# Designing a minibinder for a fused MFS/spermidine synthase

The target is a fused MFS/spermidine synthase from the bacterial FCB group, possibly just one domain of it.

Target sequence: MNTKNTNYSYGPLVDVLEYGLDSIPFTNIGSVLLLGMGAGSIIKSLRTKYNCQAPVTAVEIDPVVIDIAYKEFNIGRKEKLEIHCKDAWNFVKNCKTEFDLIIVDIFIDLTVPEKFYTPEFWRMIEKITKNNGFVLFNAGIDLKKKEVRDFVSNLPEEFIFQKNYNVLNSNTVIIKQKI

The starting binder has 68 residues and three helices: GPDPAFRRYIDEIRDLARRYEGRSDEEADALIAELVAEFRESIDDPRERRRFFVGLQVLDSKIRAARQ

The site includes target helix residues Tyr10, Asp15, Ser41, Val64, Ile68, Glu72 and Phe73, strand residue Glu60, and loops spanning Gly38 to Gly40 and Phe107 to Leu110. Every structure and binding effect described here is computed, not measured.

Each variant makes substitutions in the incumbent, the best binder so far, and is compared with it.

## Arginine 40 to glutamine, arginine 51 to proline, phenylalanine 53 to leucine

Binder Arg40 touches target Leu110, Arg51 pairs with target Asp62, and Phe53 rests on target Tyr10 and Asp109. How does this variant look for binding?

Prediction: Poor; binding deteriorates. The pose shifts, Gln40 and Leu53 only graze the target, and Pro51 packs without a salt bridge. Proline may also distort helix 3.

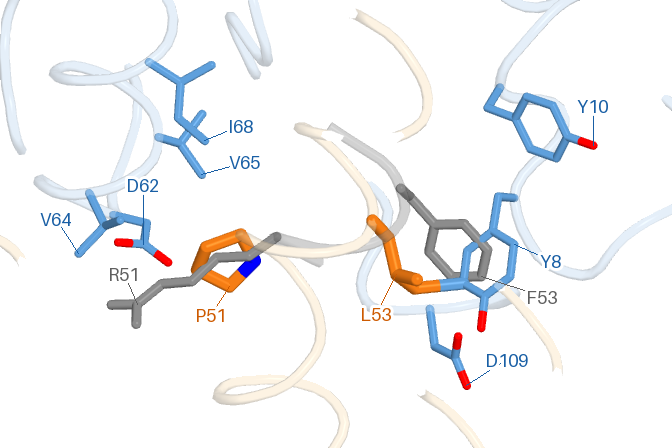
Arginine 51 to proline and phenylalanine 53 to leucine near target Asp62 and Tyr10, with old side chains gray, new ones orange and target residues blue. Only one of the repeated predictions is pictured each time, with dashes for its possible hydrogen bonds; only those that persist from model to model count as bonds in the text.

## Arginine 40 to tyrosine, arginine 49 to asparagine, lysine 62 to asparagine

Binder Arg40 touches target Leu110, while Arg49 and Lys62 form salt bridges with target Asp109 and Glu72. Is this an upgrade?

Prediction: No, a downgrade, with no reliable pose. Removing three positive charges plausibly hurts at an acidic site.

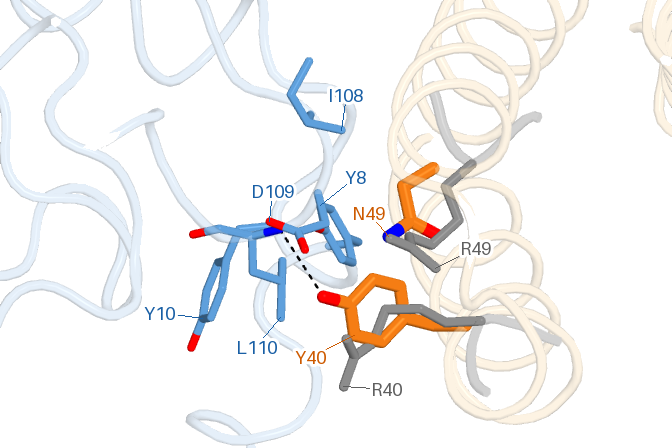
Arginine 40 to tyrosine and arginine 49 to asparagine near target Asp109 and Leu110.

## Isoleucine 10 to leucine, lysine 62 to arginine

Binder Ile10 packs against target Ile68, and Lys62 pairs with target Glu72. Does this variant represent an improvement?

Prediction: No; binding is about the same. Leu10 loosens its contact, while Arg62 keeps the salt bridge and adds a backbone hydrogen bond. The effects may cancel.

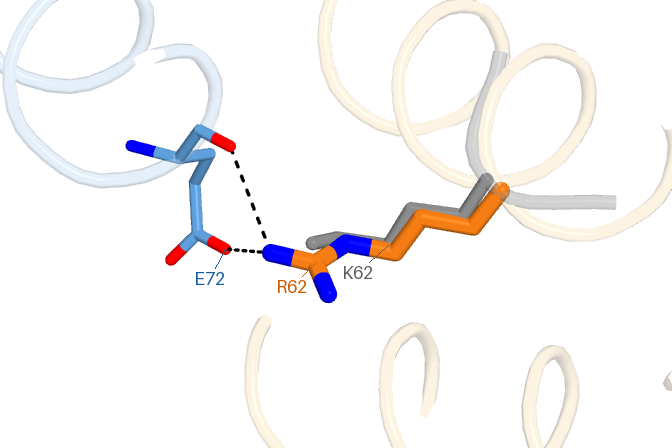
Lysine 62 to arginine beside target Glu72.

## Arginine 40 to valine, valine 54 to tryptophan

Binder Arg40 touches target Leu110, and Val54 nestles among target Gly38, Ala39, Val65 and Ile68. Do these substitutions strengthen or weaken the complex?

Prediction: They weaken it greatly, and the docking becomes uncertain. Tryptophan probably overfills valine's hollow, though position 40 may contribute.

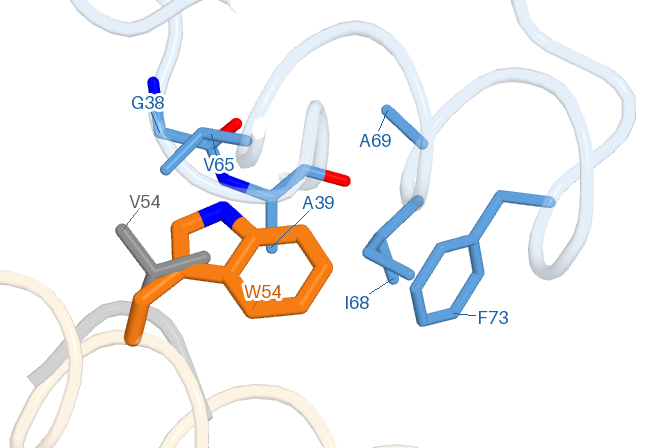
Valine 54 to tryptophan among target Gly38, Ala39, Val65 and Ile68.

## Glutamine 57 to leucine, arginine 64 to histidine

Binder Gln57 hydrogen-bonds to the target backbone at Pro12 and Ala39, and Arg64 pairs with target Asp15. Is this positive, negative or null for affinity?

Prediction: Negative, most likely, with no trustworthy pose. Leucine's side chain cannot hydrogen-bond and histidine is mostly uncharged, so both polar links may fail.

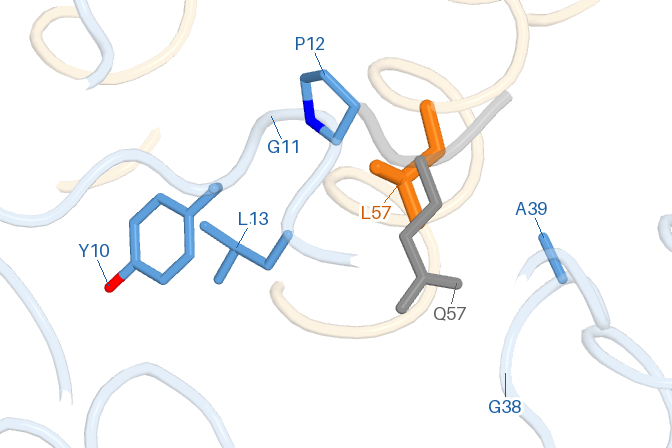
Glutamine 57 to leucine near target Pro12 and Ala39.

## Aspartate 29 to asparagine, glycine 55 to leucine, arginine 64 to lysine

Binder Asp29 and Gly55 make no steady contact, and Arg64 pairs with target Asp15. How do these substitutions look?

Prediction: Promising; binding improves, making this the incumbent. The pose shifts, Leu55 packs against target Ile68, Lys64 keeps the salt bridge, and Asn29 brushes the target. Gln57 loses target Pro12. Leucine may help through both hydrophobic packing and helix stability.

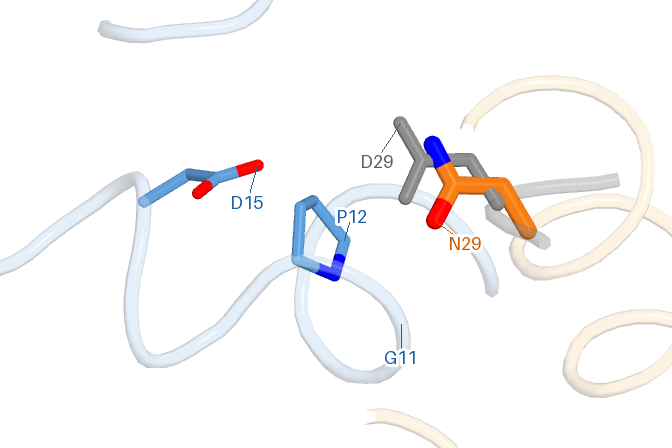
Aspartate 29 to asparagine near target Gly11, Pro12 and Asp15.

## Glutamine 57 to glutamate, serine 61 to tyrosine

Binder Gln57 now hydrogen-bonds to target Ala39's backbone, and Ser61 touches target Phe73. Is this an upgrade over the incumbent?

Prediction: Yes, an upgrade, and both substitutions stay. Glu57 keeps that bond and adds others to target Ser41's backbone and side chain. Tyr61 spreads across target Ser41, Lys44 and Phe73. Either the richer hydrogen bonding or the broader packing could explain the gain.

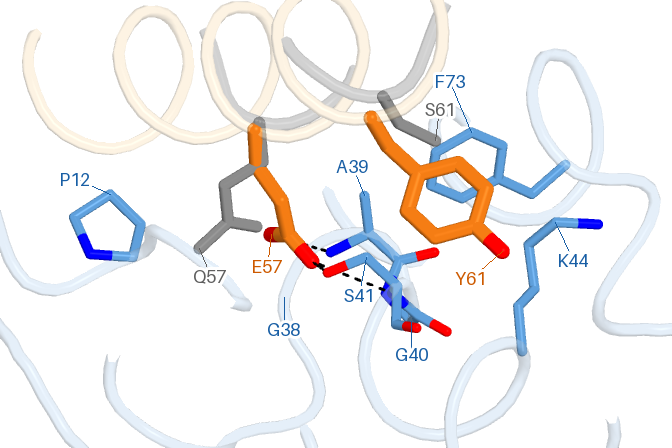
Glutamine 57 to glutamate and serine 61 to tyrosine near target Ala39, Ser41, Lys44 and Phe73.

## Arginine 14 to serine, arginine 49 to valine

Binder Arg14 and Arg49 form salt bridges with target Glu72 and Asp109. Does replacing them represent an improvement?

Prediction: No, a regression. Both short, neutral replacements hardly reach the target. Binder Arg40 takes over the pairing with target Asp109, apparently without making up the loss.

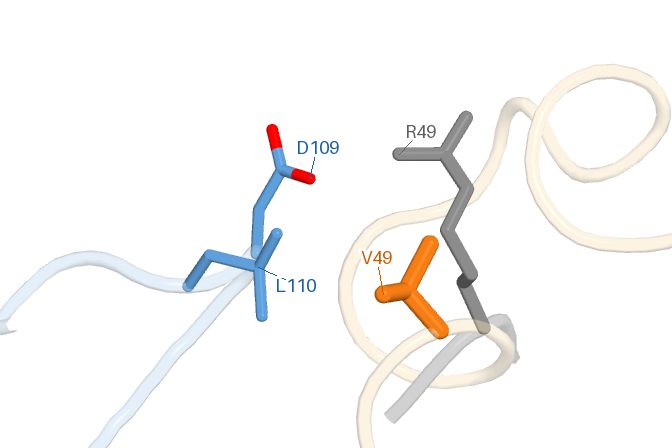
Arginine 49 to valine near target Asp109 and Leu110.

## Glutamate 12 to arginine, phenylalanine 39 to valine

Binder Glu12 in helix 1 and Phe39 in helix 2 have no steady target contact. Does this variant strengthen or weaken the complex?

Prediction: It strengthens it and becomes the incumbent. Neither new residue makes steady contact. Binder Phe53 moves from target Leu110 to Tyr10, and Lys62 trades its salt bridge with target Glu72 for a backbone hydrogen bond. These contacts offer no clear explanation.

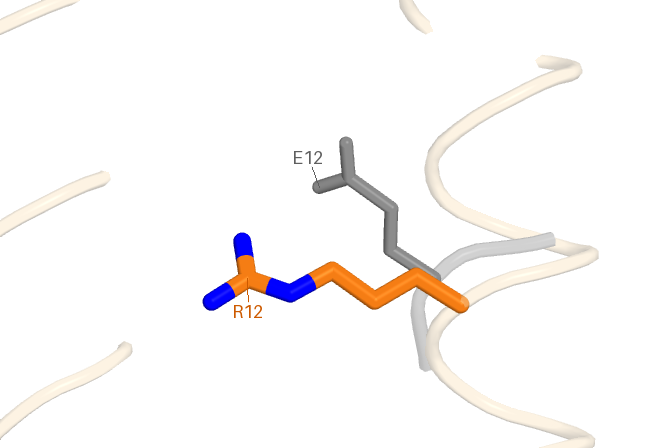
Glutamate 12 to arginine, with no target residue close enough to draw.

## Aspartate 60 to tyrosine, tyrosine 61 to methionine

Binder Asp60 has no steady contact, while Tyr61 covers target Ser41, Lys44 and Phe73. Is this positive, negative or null for affinity?

Prediction: Null, most likely, so the incumbent stays. Tyr60 packs on target Gly11 and Pro12 and hydrogen-bonds to Asp15. Met61 exchanges target Lys44 for Val14, and binder Lys62 leaves target Phe73. Gains and losses may balance.

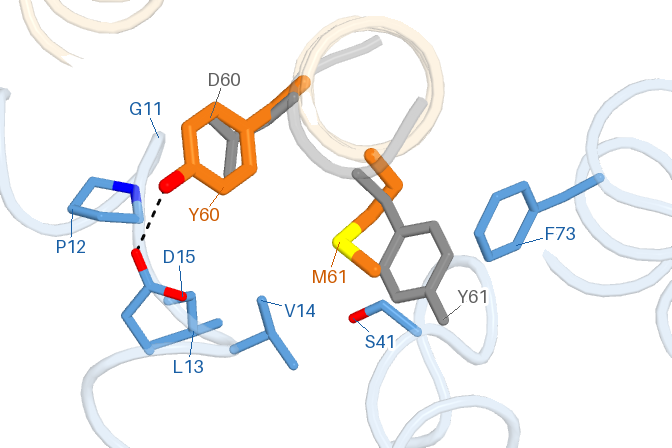
Aspartate 60 to tyrosine and tyrosine 61 to methionine near target Pro12, Asp15 and Phe73.

## Arginine 50 to isoleucine, leucine 55 to isoleucine, glutamate 57 to glutamine

Binder Arg50 pairs with target Glu60, Leu55 touches target Ile68, and Glu57 bonds to target Ala39 and Ser41. How does this variant look?

Prediction: Very poor; binding deteriorates sharply. Ile55 still packs, but Ile50 reaches target Ile108 without a salt bridge, and Gln57 loses target Ser41. The missing polar links are the likely cost.

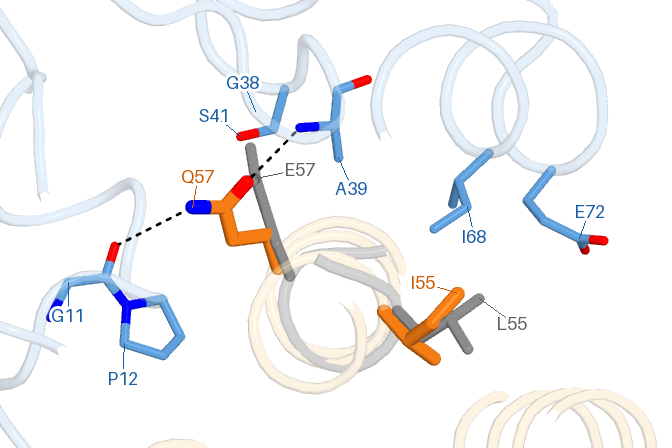
Glutamate 57 to glutamine and leucine 55 to isoleucine near target Ala39, Ser41 and Ile68.

## Arginine 14 to valine, tyrosine 61 to aspartate

Binder Arg14 pairs with target Glu72, and Tyr61 covers target Ser41, Lys44 and Phe73. Is this an upgrade?

Prediction: No, a large downgrade. Val14 makes no steady contact, while Asp61 pairs with target Lys44 and still touches Phe73. The new salt bridge apparently cannot replace the old one and the ring's packing.

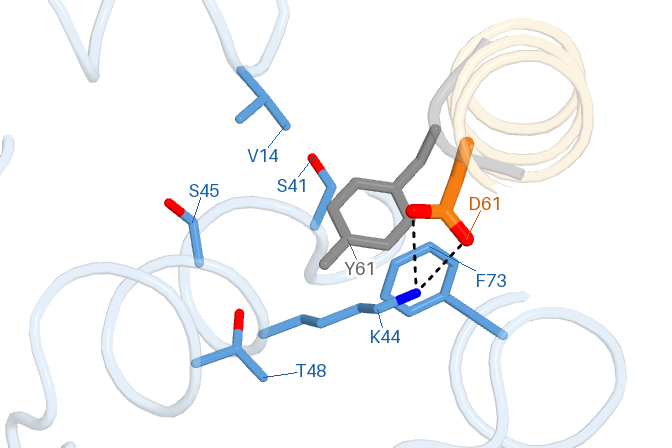
Tyrosine 61 to aspartate near target Ser41, Lys44 and Phe73.

## Valine 36 to arginine, tyrosine 61 to aspartate

Binder Val36 packs against target Tyr10, and Tyr61 has the same contacts as before. Does this pairing represent an improvement?

Prediction: No; binding is neither better nor worse. Arg36 keeps target Tyr10 and hydrogen-bonds to Ser9's backbone, and Asp61 again pairs with target Lys44. The previous loss may therefore stem mainly from removing Arg14, unless Arg36 compensates here.

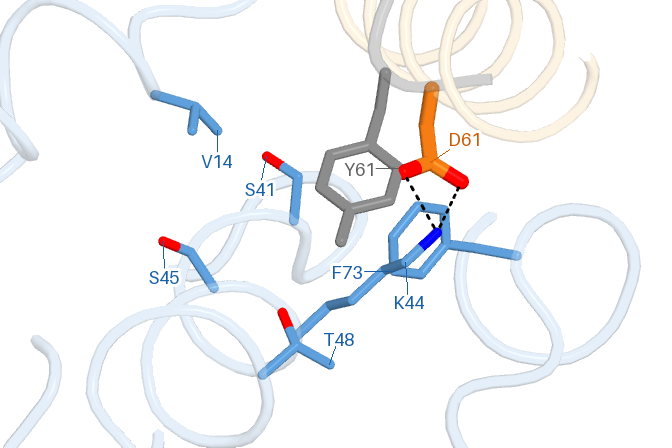
Tyrosine 61 to aspartate beside target Lys44 and Phe73.

## Arginine 50 to lysine, arginine 51 to methionine

Binder Arg50 and Arg51 pair with target Glu60 and Asp62, and Arg51 also touches target Val64. Does this variant strengthen or weaken the complex?

Prediction: It weakens it greatly. Lys50 keeps its salt bridge, but Met51 only packs, and binder Val36 and Phe53 lose target Tyr10. The lost charge at 51 is a likely cause, though lysine may also substitute imperfectly.

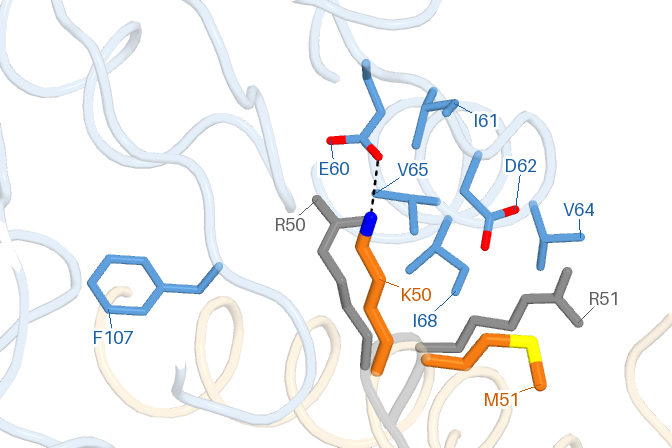
Arginine 50 to lysine and arginine 51 to methionine near target Glu60, Asp62 and Val64.

## Arginine 40 to leucine, lysine 64 to valine

Binder Arg40 only skims target Tyr10 and Leu110, while Lys64 pairs with target Asp15. Is this positive, negative or null for affinity?

Prediction: Strongly negative, most likely. Leu40 packs against target Tyr10, but Val64 makes no steady contact, and binder Lys62 loses target Glu72 and Phe73. Shedding two positive charges probably outweighs the new packing.

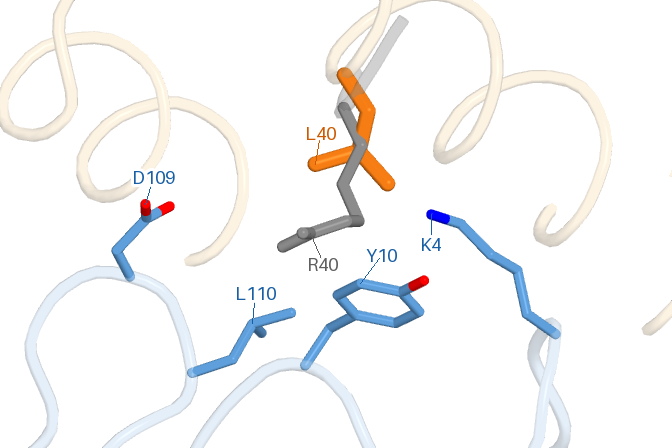
Arginine 40 to leucine near target Tyr10, Asp109 and Leu110.

## Phenylalanine 6 to leucine, tyrosine 9 to phenylalanine

In helix 1, binder Phe6 packs against target Ile68, and Tyr9 has no steady contact. How do these substitutions look?

Prediction: Promising; binding improves, and this becomes the incumbent. Leu6 only brushes target Val64 and Ile68, and Phe9 stays clear, so the contacts leave the gain unexplained.

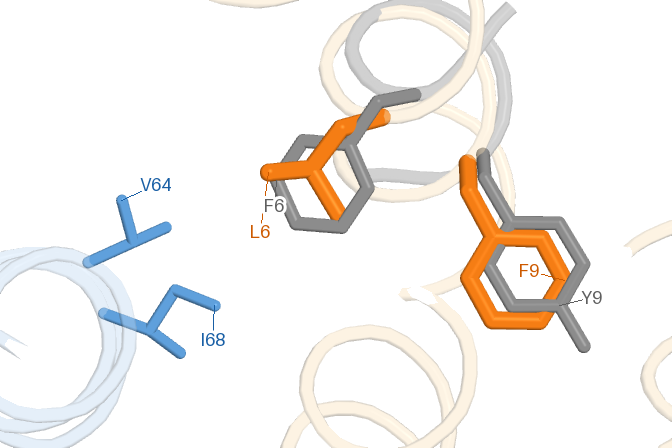
Phenylalanine 6 to leucine and tyrosine 9 to phenylalanine, with target Val64 and Ile68.

## Isoleucine 10 to threonine, leucine 55 to aspartate, lysine 62 to arginine

Binder Ile10 now rests on target Glu72, Leu55 on target Ile68, and Lys62 contacts target Glu72's backbone and Phe73. Is this an upgrade?

Prediction: No, a large downgrade. Thr10 loses contact, Asp55 scarcely meets target Ile68, and Arg62 pairs with target Glu72. Since Arg62 appeared earlier without a net loss, suspicion falls on replacing the two hydrophobic residues with polar ones.

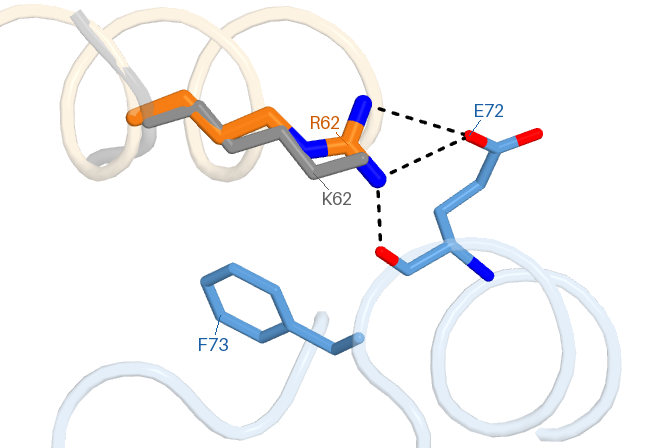
Lysine 62 to arginine near target Glu72 and Phe73.

## Arginine 51 to tyrosine, glutamate 57 to lysine

Binder Arg51 pairs with target Asp62, and Glu57 bonds to target Ala39 and Ser41. Does this variant represent an improvement?

Prediction: No, a regression. The pose shifts, Tyr51 packs more widely but offers target Asp62 only a hydrogen bond, and Lys57 bonds to target Leu13's backbone instead. Extra packing seems unable to replace the original polar interactions.

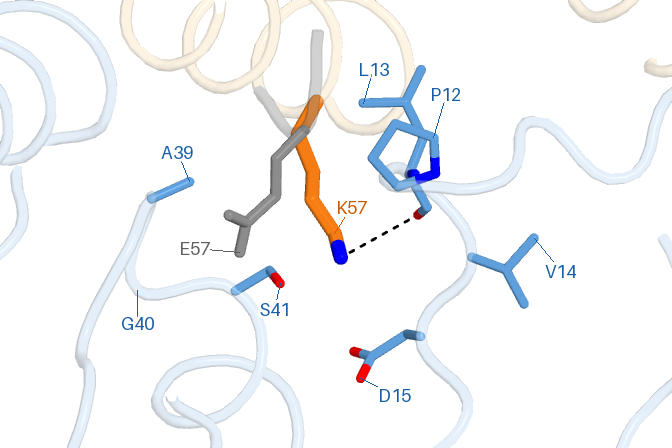
Glutamate 57 to lysine near target Leu13, Ala39 and Ser41.

## What this target wants

The best design carries Leu6, Phe9, Arg12, Asn29, Val39, Leu55, Glu57, Tyr61 and Lys64. It is predicted to bind far better than the start, with a confidently modelled interface.

Final sequence: GPDPALRRFIDRIRDLARRYEGRSDEEANALIAELVAEVRESIDDPRERRRFFVLLEVLDYKIKAARQ

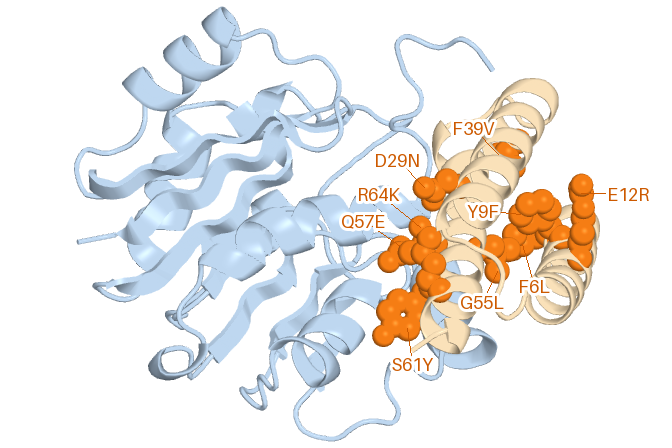
The final complex, with the target pale blue, the binder pale orange and substituted side chains as orange spheres.

The predictions favor a hydrophobic center on helix 3, although no substitution is tested alone. Compact binder Val54 fills the hollow by target Ala39 and Val65, Leu55 covers target Ile68, and Val58 and Tyr61 meet target Phe73. Binder Val36 and Phe53 rest on target Tyr10. Position 61 appears fairly tolerant, while position 57 favors glutamate, which hydrogen-bonds to target Ala39 and Ser41.

Around this center, the predictions favor long, positive side chains: binder Arg14 for target Glu72, Arg40 and Arg49 for target Asp109, Arg50 for target Glu60, and Arg51 for target Asp62. A positive charge at binder position 64 also seems useful, although its bridge to target Asp15 is not among the final model's steady contacts.

They disfavor neutralizing these charges, putting a bulky ring at 54, making 10 and 55 polar, or placing proline inside helix 3.